# A helical minibinder against a DUF4314 domain-containing protein

Target, a DUF4314 domain-containing protein from Bacillaceae (possibly one domain of it): MTLTEAEQPTSHTVVNKKIIENIQRLYKKGLQVELLNINDKSINIPVGTKAEVVGTDDQGRIFVKLPTNRIISLHFGQDQFKLGG

Starting binder, 93 residues: LSEAEYLRREAAEVLRLALALARLSLSLREQMIVRRIVRRLARRYRRAKSNKERRRATQAAIDFWDELSDYVYDLIQRMKAEKEAAAGGGAHH

Predicted complex (target, then binder):
């Protein structure tokens, strides 16, 4: 296993319970994020759209509210977003 | 699926997520530090010659994820405190 292998994106994530718990702790309601690249092509939002975390679930999905009040889910490790707001 | 292959996939995924967390949250200098640690952890796994050693290397990757997550948690709390101070400062004299 190499650094290059660890840097490759995947279409799915092996979900570890400890990873889920840490994601849930990091992405609490009210946290501001900036959306960069969302893997779900049906979600057509501009790069840099600000969103607010509204919660997480027991599978580590992160739910955010867009400026349009639409709620979408983010998948950690697949969707690109960053802290900011 | 062999135990070795399962362990390899788990270690690779955990390290990939650590790199992702660093990209999402940290300065470029800190990202370089994380990449160096991930490279070392990946090498430790690659050099393992038994499933016992592979389990230990995979656990080390998980432990690093937990430490990195704690660091990012503290960063988020500091950012939140700074934002709250700025909001309170807007109401000050």
């Amino acid at each position: 296993m190499t650094l290059t292998e660890a840097e490759q994106p995947t279409s799915h994530t092996v979900v570890n319970k400890k990873i889920i718990e840490n994601i849930q702790r990091l992405y609490k309601k009210g946290l501001q994020v900036e959306l960069l690249n969302i893997n779900d092509k049906s979600i057509n939002i501009p790069v840099g759209t600000k969103a607010e975390v509204v919660g997480t679930d027991d599978q580590g999905r992160i739910f955010v509210k867009l400026p349009t009040n639409r709620i979408i889910s983010l998948h950690f490790g697949q969707d690109q977003f960053k802290l900011g707001g | 699926l062999s135990e070795a292959e399962y362990l390899r996939r788990e270690a690779a995924e955990v390290l990939r997520l650590a790199l992702a967390l660093a990209r999402l949250s940290l300065s470029l200098r800190e990202q370089m530090i994380v990449r160096r640690i991930v490279r070392r952890l990946a090498r430790r796994y690659r050099r393992a010659k038994s499933n016992k050693e592979r389990r230990r290397a995979t656990q080390a990757a998980i432990d690093f994820w937990d430490e990195l997550s704690d660091y990012v948690y503290d960063l988020i709390q500091r950012m939140k405190a700074e934002k709250e101070a700025a909001a309170g400062g807007g109401a000050h004299h």

The site ran along a helical stretch of the target bearing I19, N22, R25 and L26, and continued over F76 in a loop to F81 and L83 in a strand. The binder met it mainly with helices 1 and 3, while helices 1 and 2 also touched the target's N-terminus.

All structures and binding outcomes here came from computation, not experiment. Each step made one change to the template, the best design up to that point, and was compared with it.

## Around target I19

Step 1 made E13K in binder helix 1, and predicted binding was reduced. The glutamate had only grazed target T10 and V14, whereas lysine hydrogen-bonded to target N16 and lay against I19. But the pose shifted, and the binder lost its R8 salt bridge to target E5, along with hydrogen bonds from its E10 to target N16 and its R16 to the target G77 backbone. The new contacts apparently did not repay these losses, and E13 stayed.

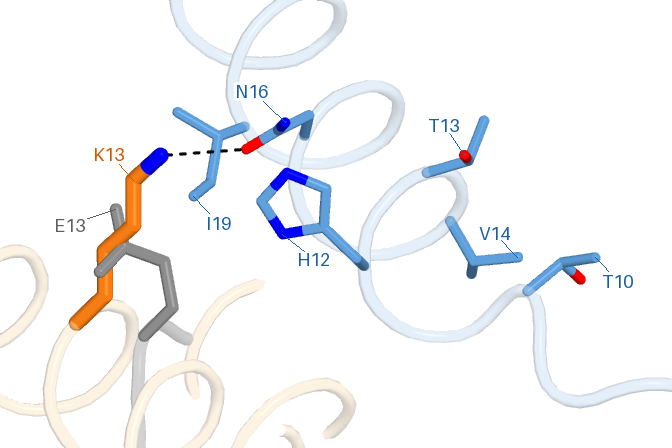
E13K near target T10, V14, N16 and I19, with the old side chain gray, the new one orange and target residues blue. These views use one predicted model apiece and draw its polar contacts as dashes; a bond that most other predictions lack is treated as absent in the text.

In step 2, W65S in helix 3 was predicted to impair binding severely. The tryptophan had spanned target I19, N22 and F76, and with serine no reliable complex emerged. A small hydroxyl side chain probably could not replace the broad ring covering this largely nonpolar patch.

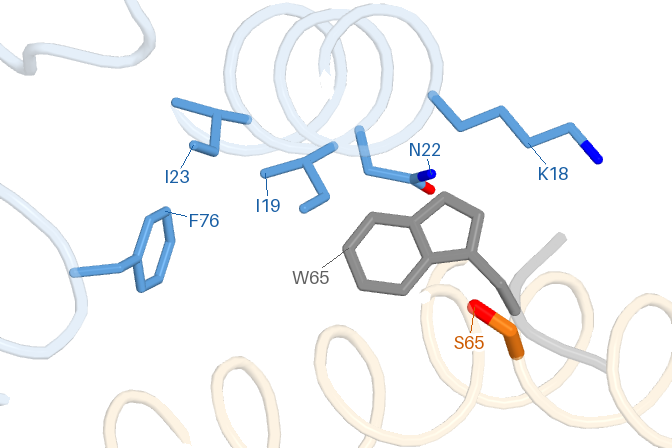
W65S with target K18, I19, N22, I23 and F76.

## Beside target L83

Predicted binding improved with S25T in helix 1, the change in step 3. Serine had hardly reached target L83, but threonine packed against it. The added methyl group plausibly supplied nonpolar contact while preserving the hydroxyl. This design became the template.

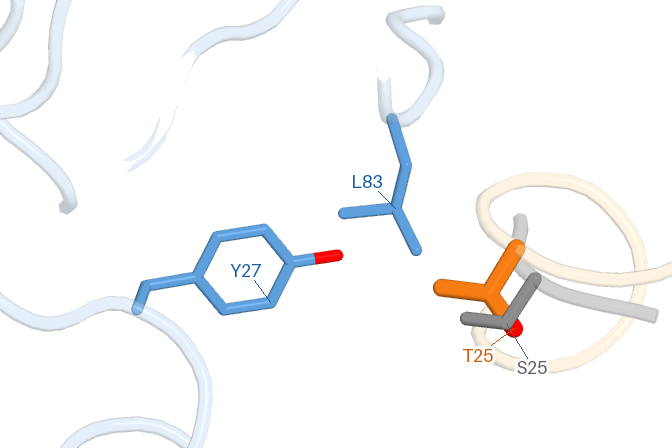
S25T beside target Y27 and L83.

Step 4 made T25I at the same position, which greatly reduced predicted binding. Threonine's contact with target L83 gave way to a complex that could not be modelled with confidence. Isoleucine is also beta-branched, but it is larger and has no hydroxyl, so either crowding or lost polarity may have been responsible. T25 was kept.

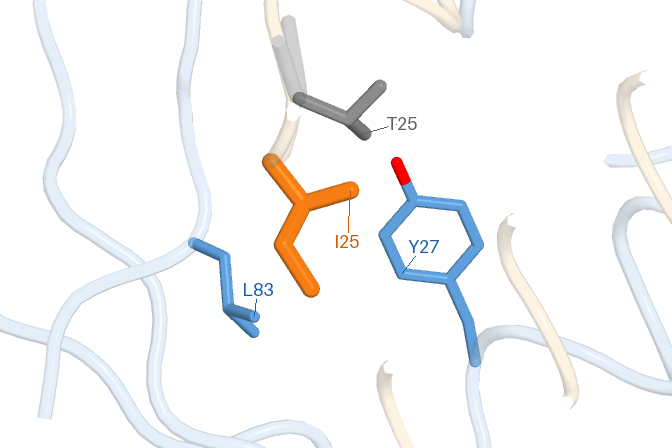
T25I beside target Y27 and L83.

## The middle of helix 1

V14L, in step 5, was predicted to impair binding. The binder's valine had rested on target I19; leucine did too, and also reached target V15. Meanwhile binder W65 lost contact with target I23, suggesting that the longer side chain disturbed the packing nearby. The valine remained.

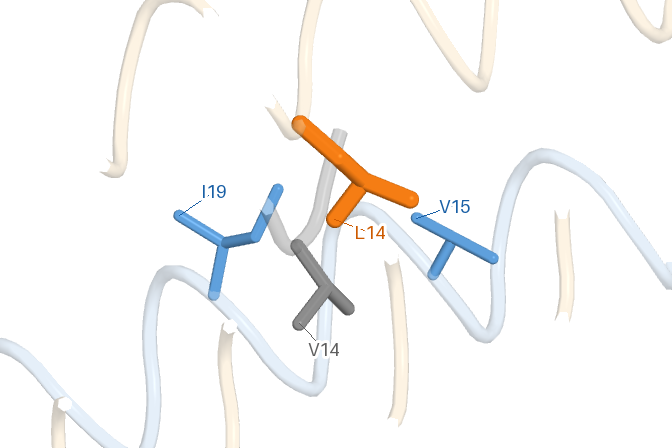
V14L against target V15 and I19.

With A18L in step 6, predicted binding was improved. Neither alanine nor leucine made lasting contact with the target. Elsewhere, binder V38 met target L3 and binder R46 hydrogen-bonded to the target M1 backbone, while binder L21 left target L26. Leucine may have altered packing within the binder, though the contacts gave no direct explanation. L18 joined T25 in the template.

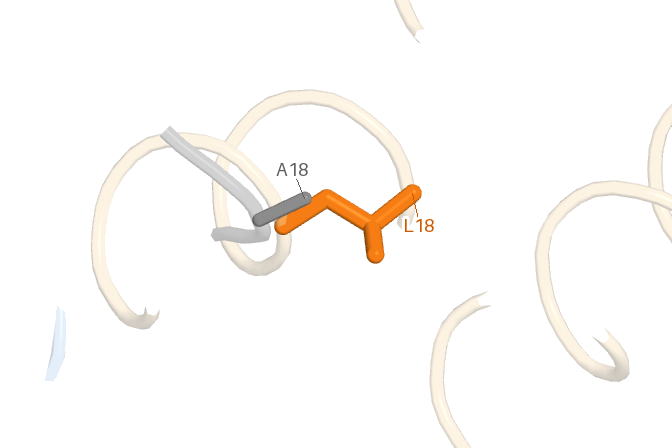
A18L, with no target residue near enough to be drawn.

## Helix 3 and the start of helix 1

Step 7 introduced V72Q in helix 3, and predicted binding fell sharply. Valine had packed against target L26, which glutamine only brushed. Binder Y73 also lost that leucine, and binder L24 lost target F76 and Q80. New hydrogen bonds from binder E13 to the target backbone at V14 and V15 did not compensate. A polar amide seemed ill suited to covering a leucine.

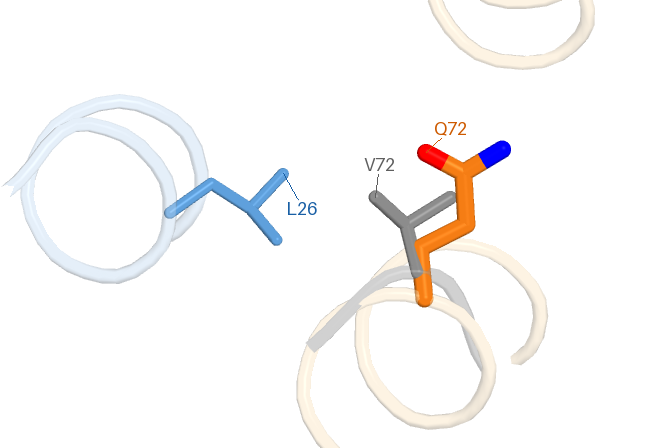
V72Q next to target L26.

S69H, one turn away in step 8, was predicted to impair binding greatly. Serine had sat against target N22, and histidine left no dependable pose. The likely reason was too little room for a ring so close to the target helix.

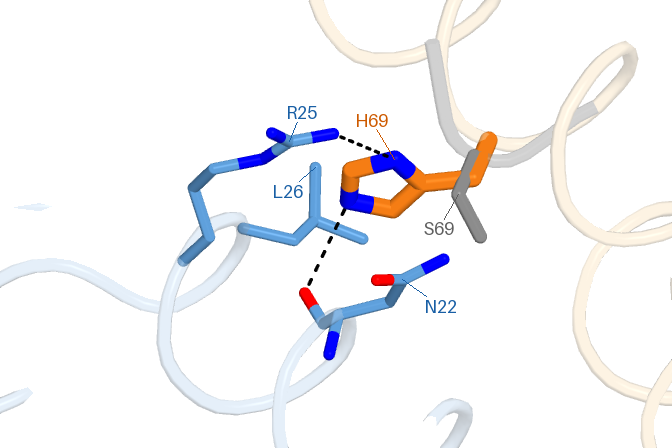
S69H facing target N22, R25 and L26.

In step 9, Y6R near the start of helix 1 left predicted binding essentially unchanged. Tyrosine had leaned on target V14, while arginine found no regular partner. That peripheral contact appeared to contribute little, and the template kept Y6.

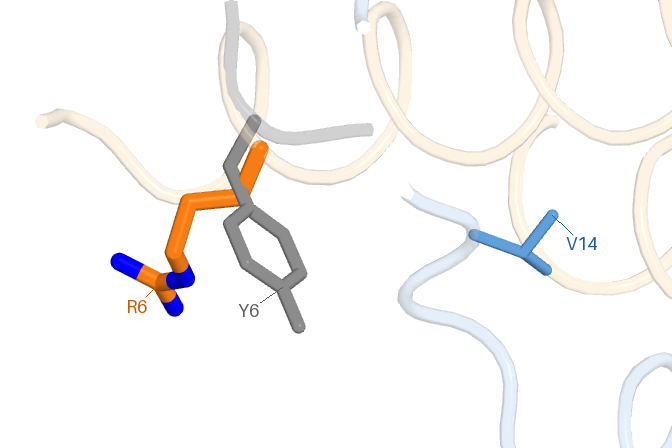
Y6R near target V14.

Step 10 made I76L in helix 3, and predicted binding was much reduced. Isoleucine had touched target L26, L31 and L83. Leucine lost L31, and binder M79 also came away from target L83. The two isomers differ in where they branch, so this cluster of leucines seemed to select for shape as well as hydrophobicity.

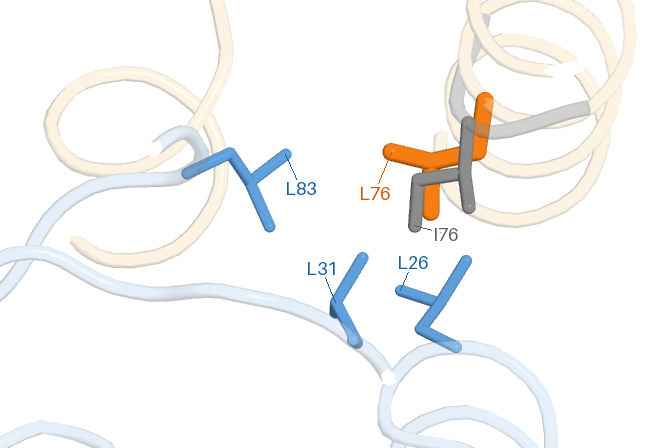
I76L among target L26, L31 and L83.

Predicted binding was about the same after Y6L in step 11. Like arginine, leucine failed to hold tyrosine's contact with target V14. Aromatic, charged and aliphatic residues had all fared alike, suggesting a tolerant position. The template stood.

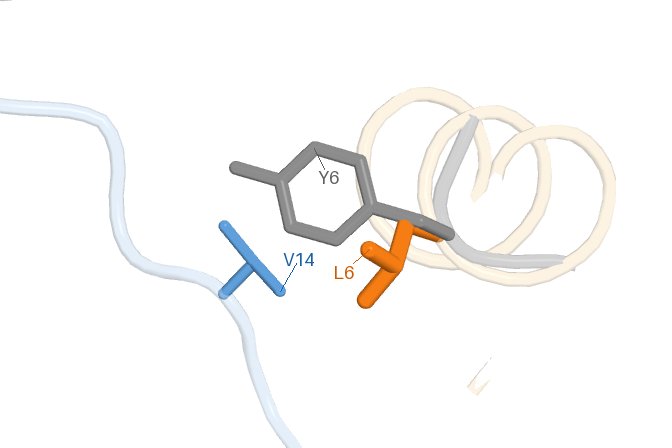
Y6L near target V14.

## Target F76 and the rims of the site

L21I in helix 1, step 12, was predicted to cause a large loss of binding. Both residues packed against target F76, so the contacts did not account for the result. Isoleucine's branch near the backbone may have fitted the ring, or the binder's own helix, less well. L21 was retained.

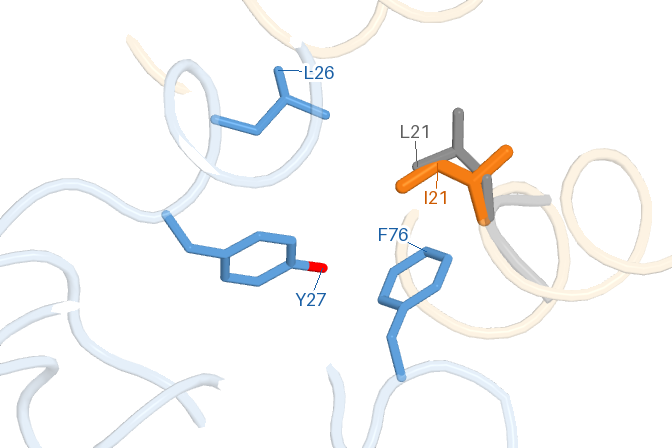
L21I with target L26, Y27 and F76.

Step 13 made A12L in helix 1, with predicted binding effectively unchanged. Alanine had touched target M1, and leucine extended to target E5 and A6 as well. Other contacts formed nearby, while binder R16 lost its hydrogen bond to the target G77 backbone. Extra contact with the possibly flexible N-terminus brought no evident benefit, and the change was not adopted.

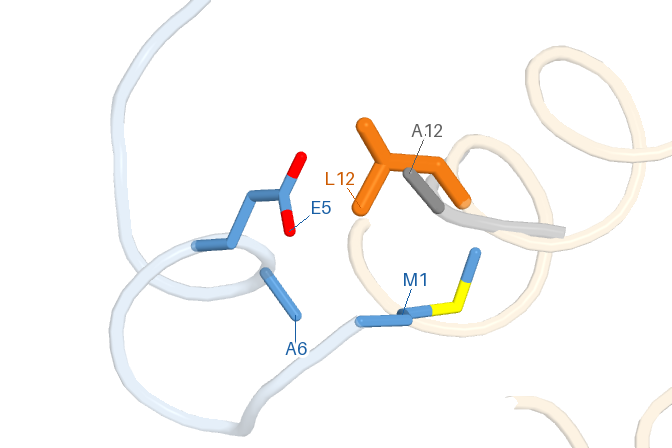
A12L beside target M1, E5 and A6.

I62L in helix 3 made little difference to predicted binding in step 14. Isoleucine had lain against target N16 and K18, and leucine exchanged K18 for I19. Binder V38 and R46 lost their hold on target L3 and M1, again suggesting that the N-terminus mattered little. I62 stayed.

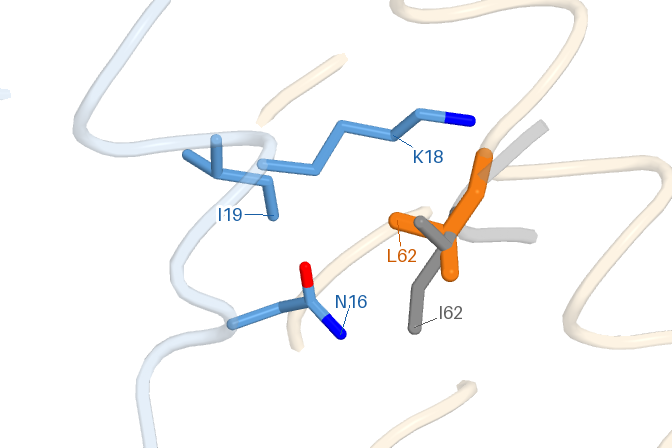
I62L near target N16, K18 and I19.

In step 15, L24N in helix 1 was predicted to improve binding. Leucine had packed against target F76, Q80 and F81. Asparagine kept F81, and its backbone hydrogen-bonded to that of target L83, a bond seen in the starting design but not in the template. Binder R23 gained target Q80, while binder L17 left target F76 and the contacts with target L3 and M1 disappeared. The more polar residue may have let the backbone settle against the target strand. N24 entered the template.

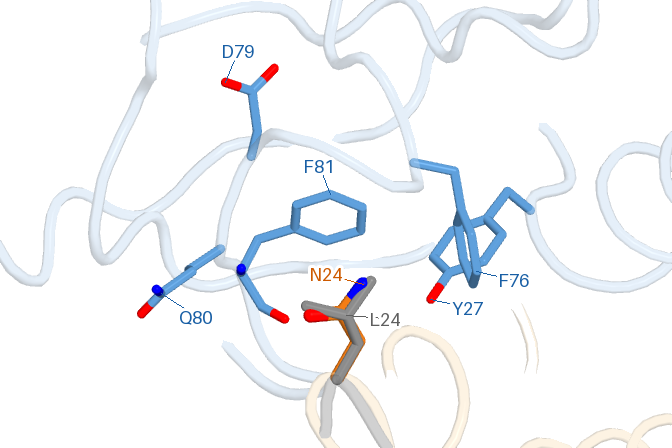
L24N with target Y27, F76, D79, Q80 and F81.

After R23E in step 16, predicted binding was practically unchanged. Arginine had rested on target Q80; glutamate had no stable contact, and binder L17 regained target F76. Tolerance of a charge reversal suggested that this rim position was not decisive, and R23 was kept.

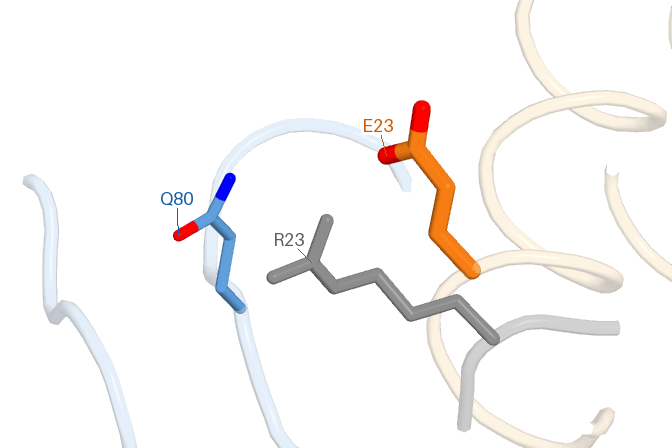
R23E near target Q80.

## The assembled interface

The best design carried A18L, L24N and S25T. Its predicted binding was greatly improved over the start, and its interface was modelled with confidence.

Final sequence: LSEAEYLRREAAEVLRLLLALARNTLSLREQMIVRRIVRRLARRYRRAKSNKERRRATQAAIDFWDELSDYVYDLIQRMKAEKEAAAGGGAHH

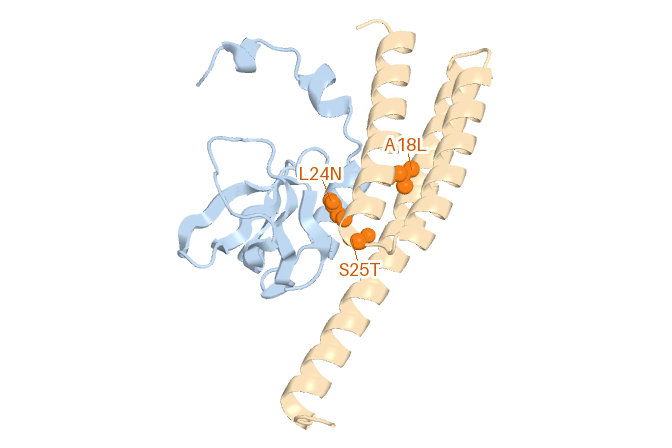
The whole final complex, with the target pale blue, the binder pale orange and side chains that differ from the start as orange spheres.

The predictions favored a closely fitted, mostly nonpolar face on helix 3: a large aromatic at binder position 65 over target I19, I23 and F76, a small residue at 69 against target N22, valine at 72 on target L26, and isoleucine at 76 among target L26, L31 and L83. Binder D66 and D70 formed salt bridges with target K18 and R25, though neither was varied.

On helix 1, they favored a compact valine at 14 against target I19, leucine at 21 on target F76, and leucine at 18, away from direct contact. Asparagine at 24 and threonine at 25 suited the target strand at F81 and L83. Binder positions 6, 12, 23 and 62 tolerated the changes tried without gaining from them.

The changes to avoid, by these predictions, were shrinking W65, enlarging V14, S69 or T25, making V72 polar, placing lysine at 13, and treating leucine and isoleucine as interchangeable at 21 or 76.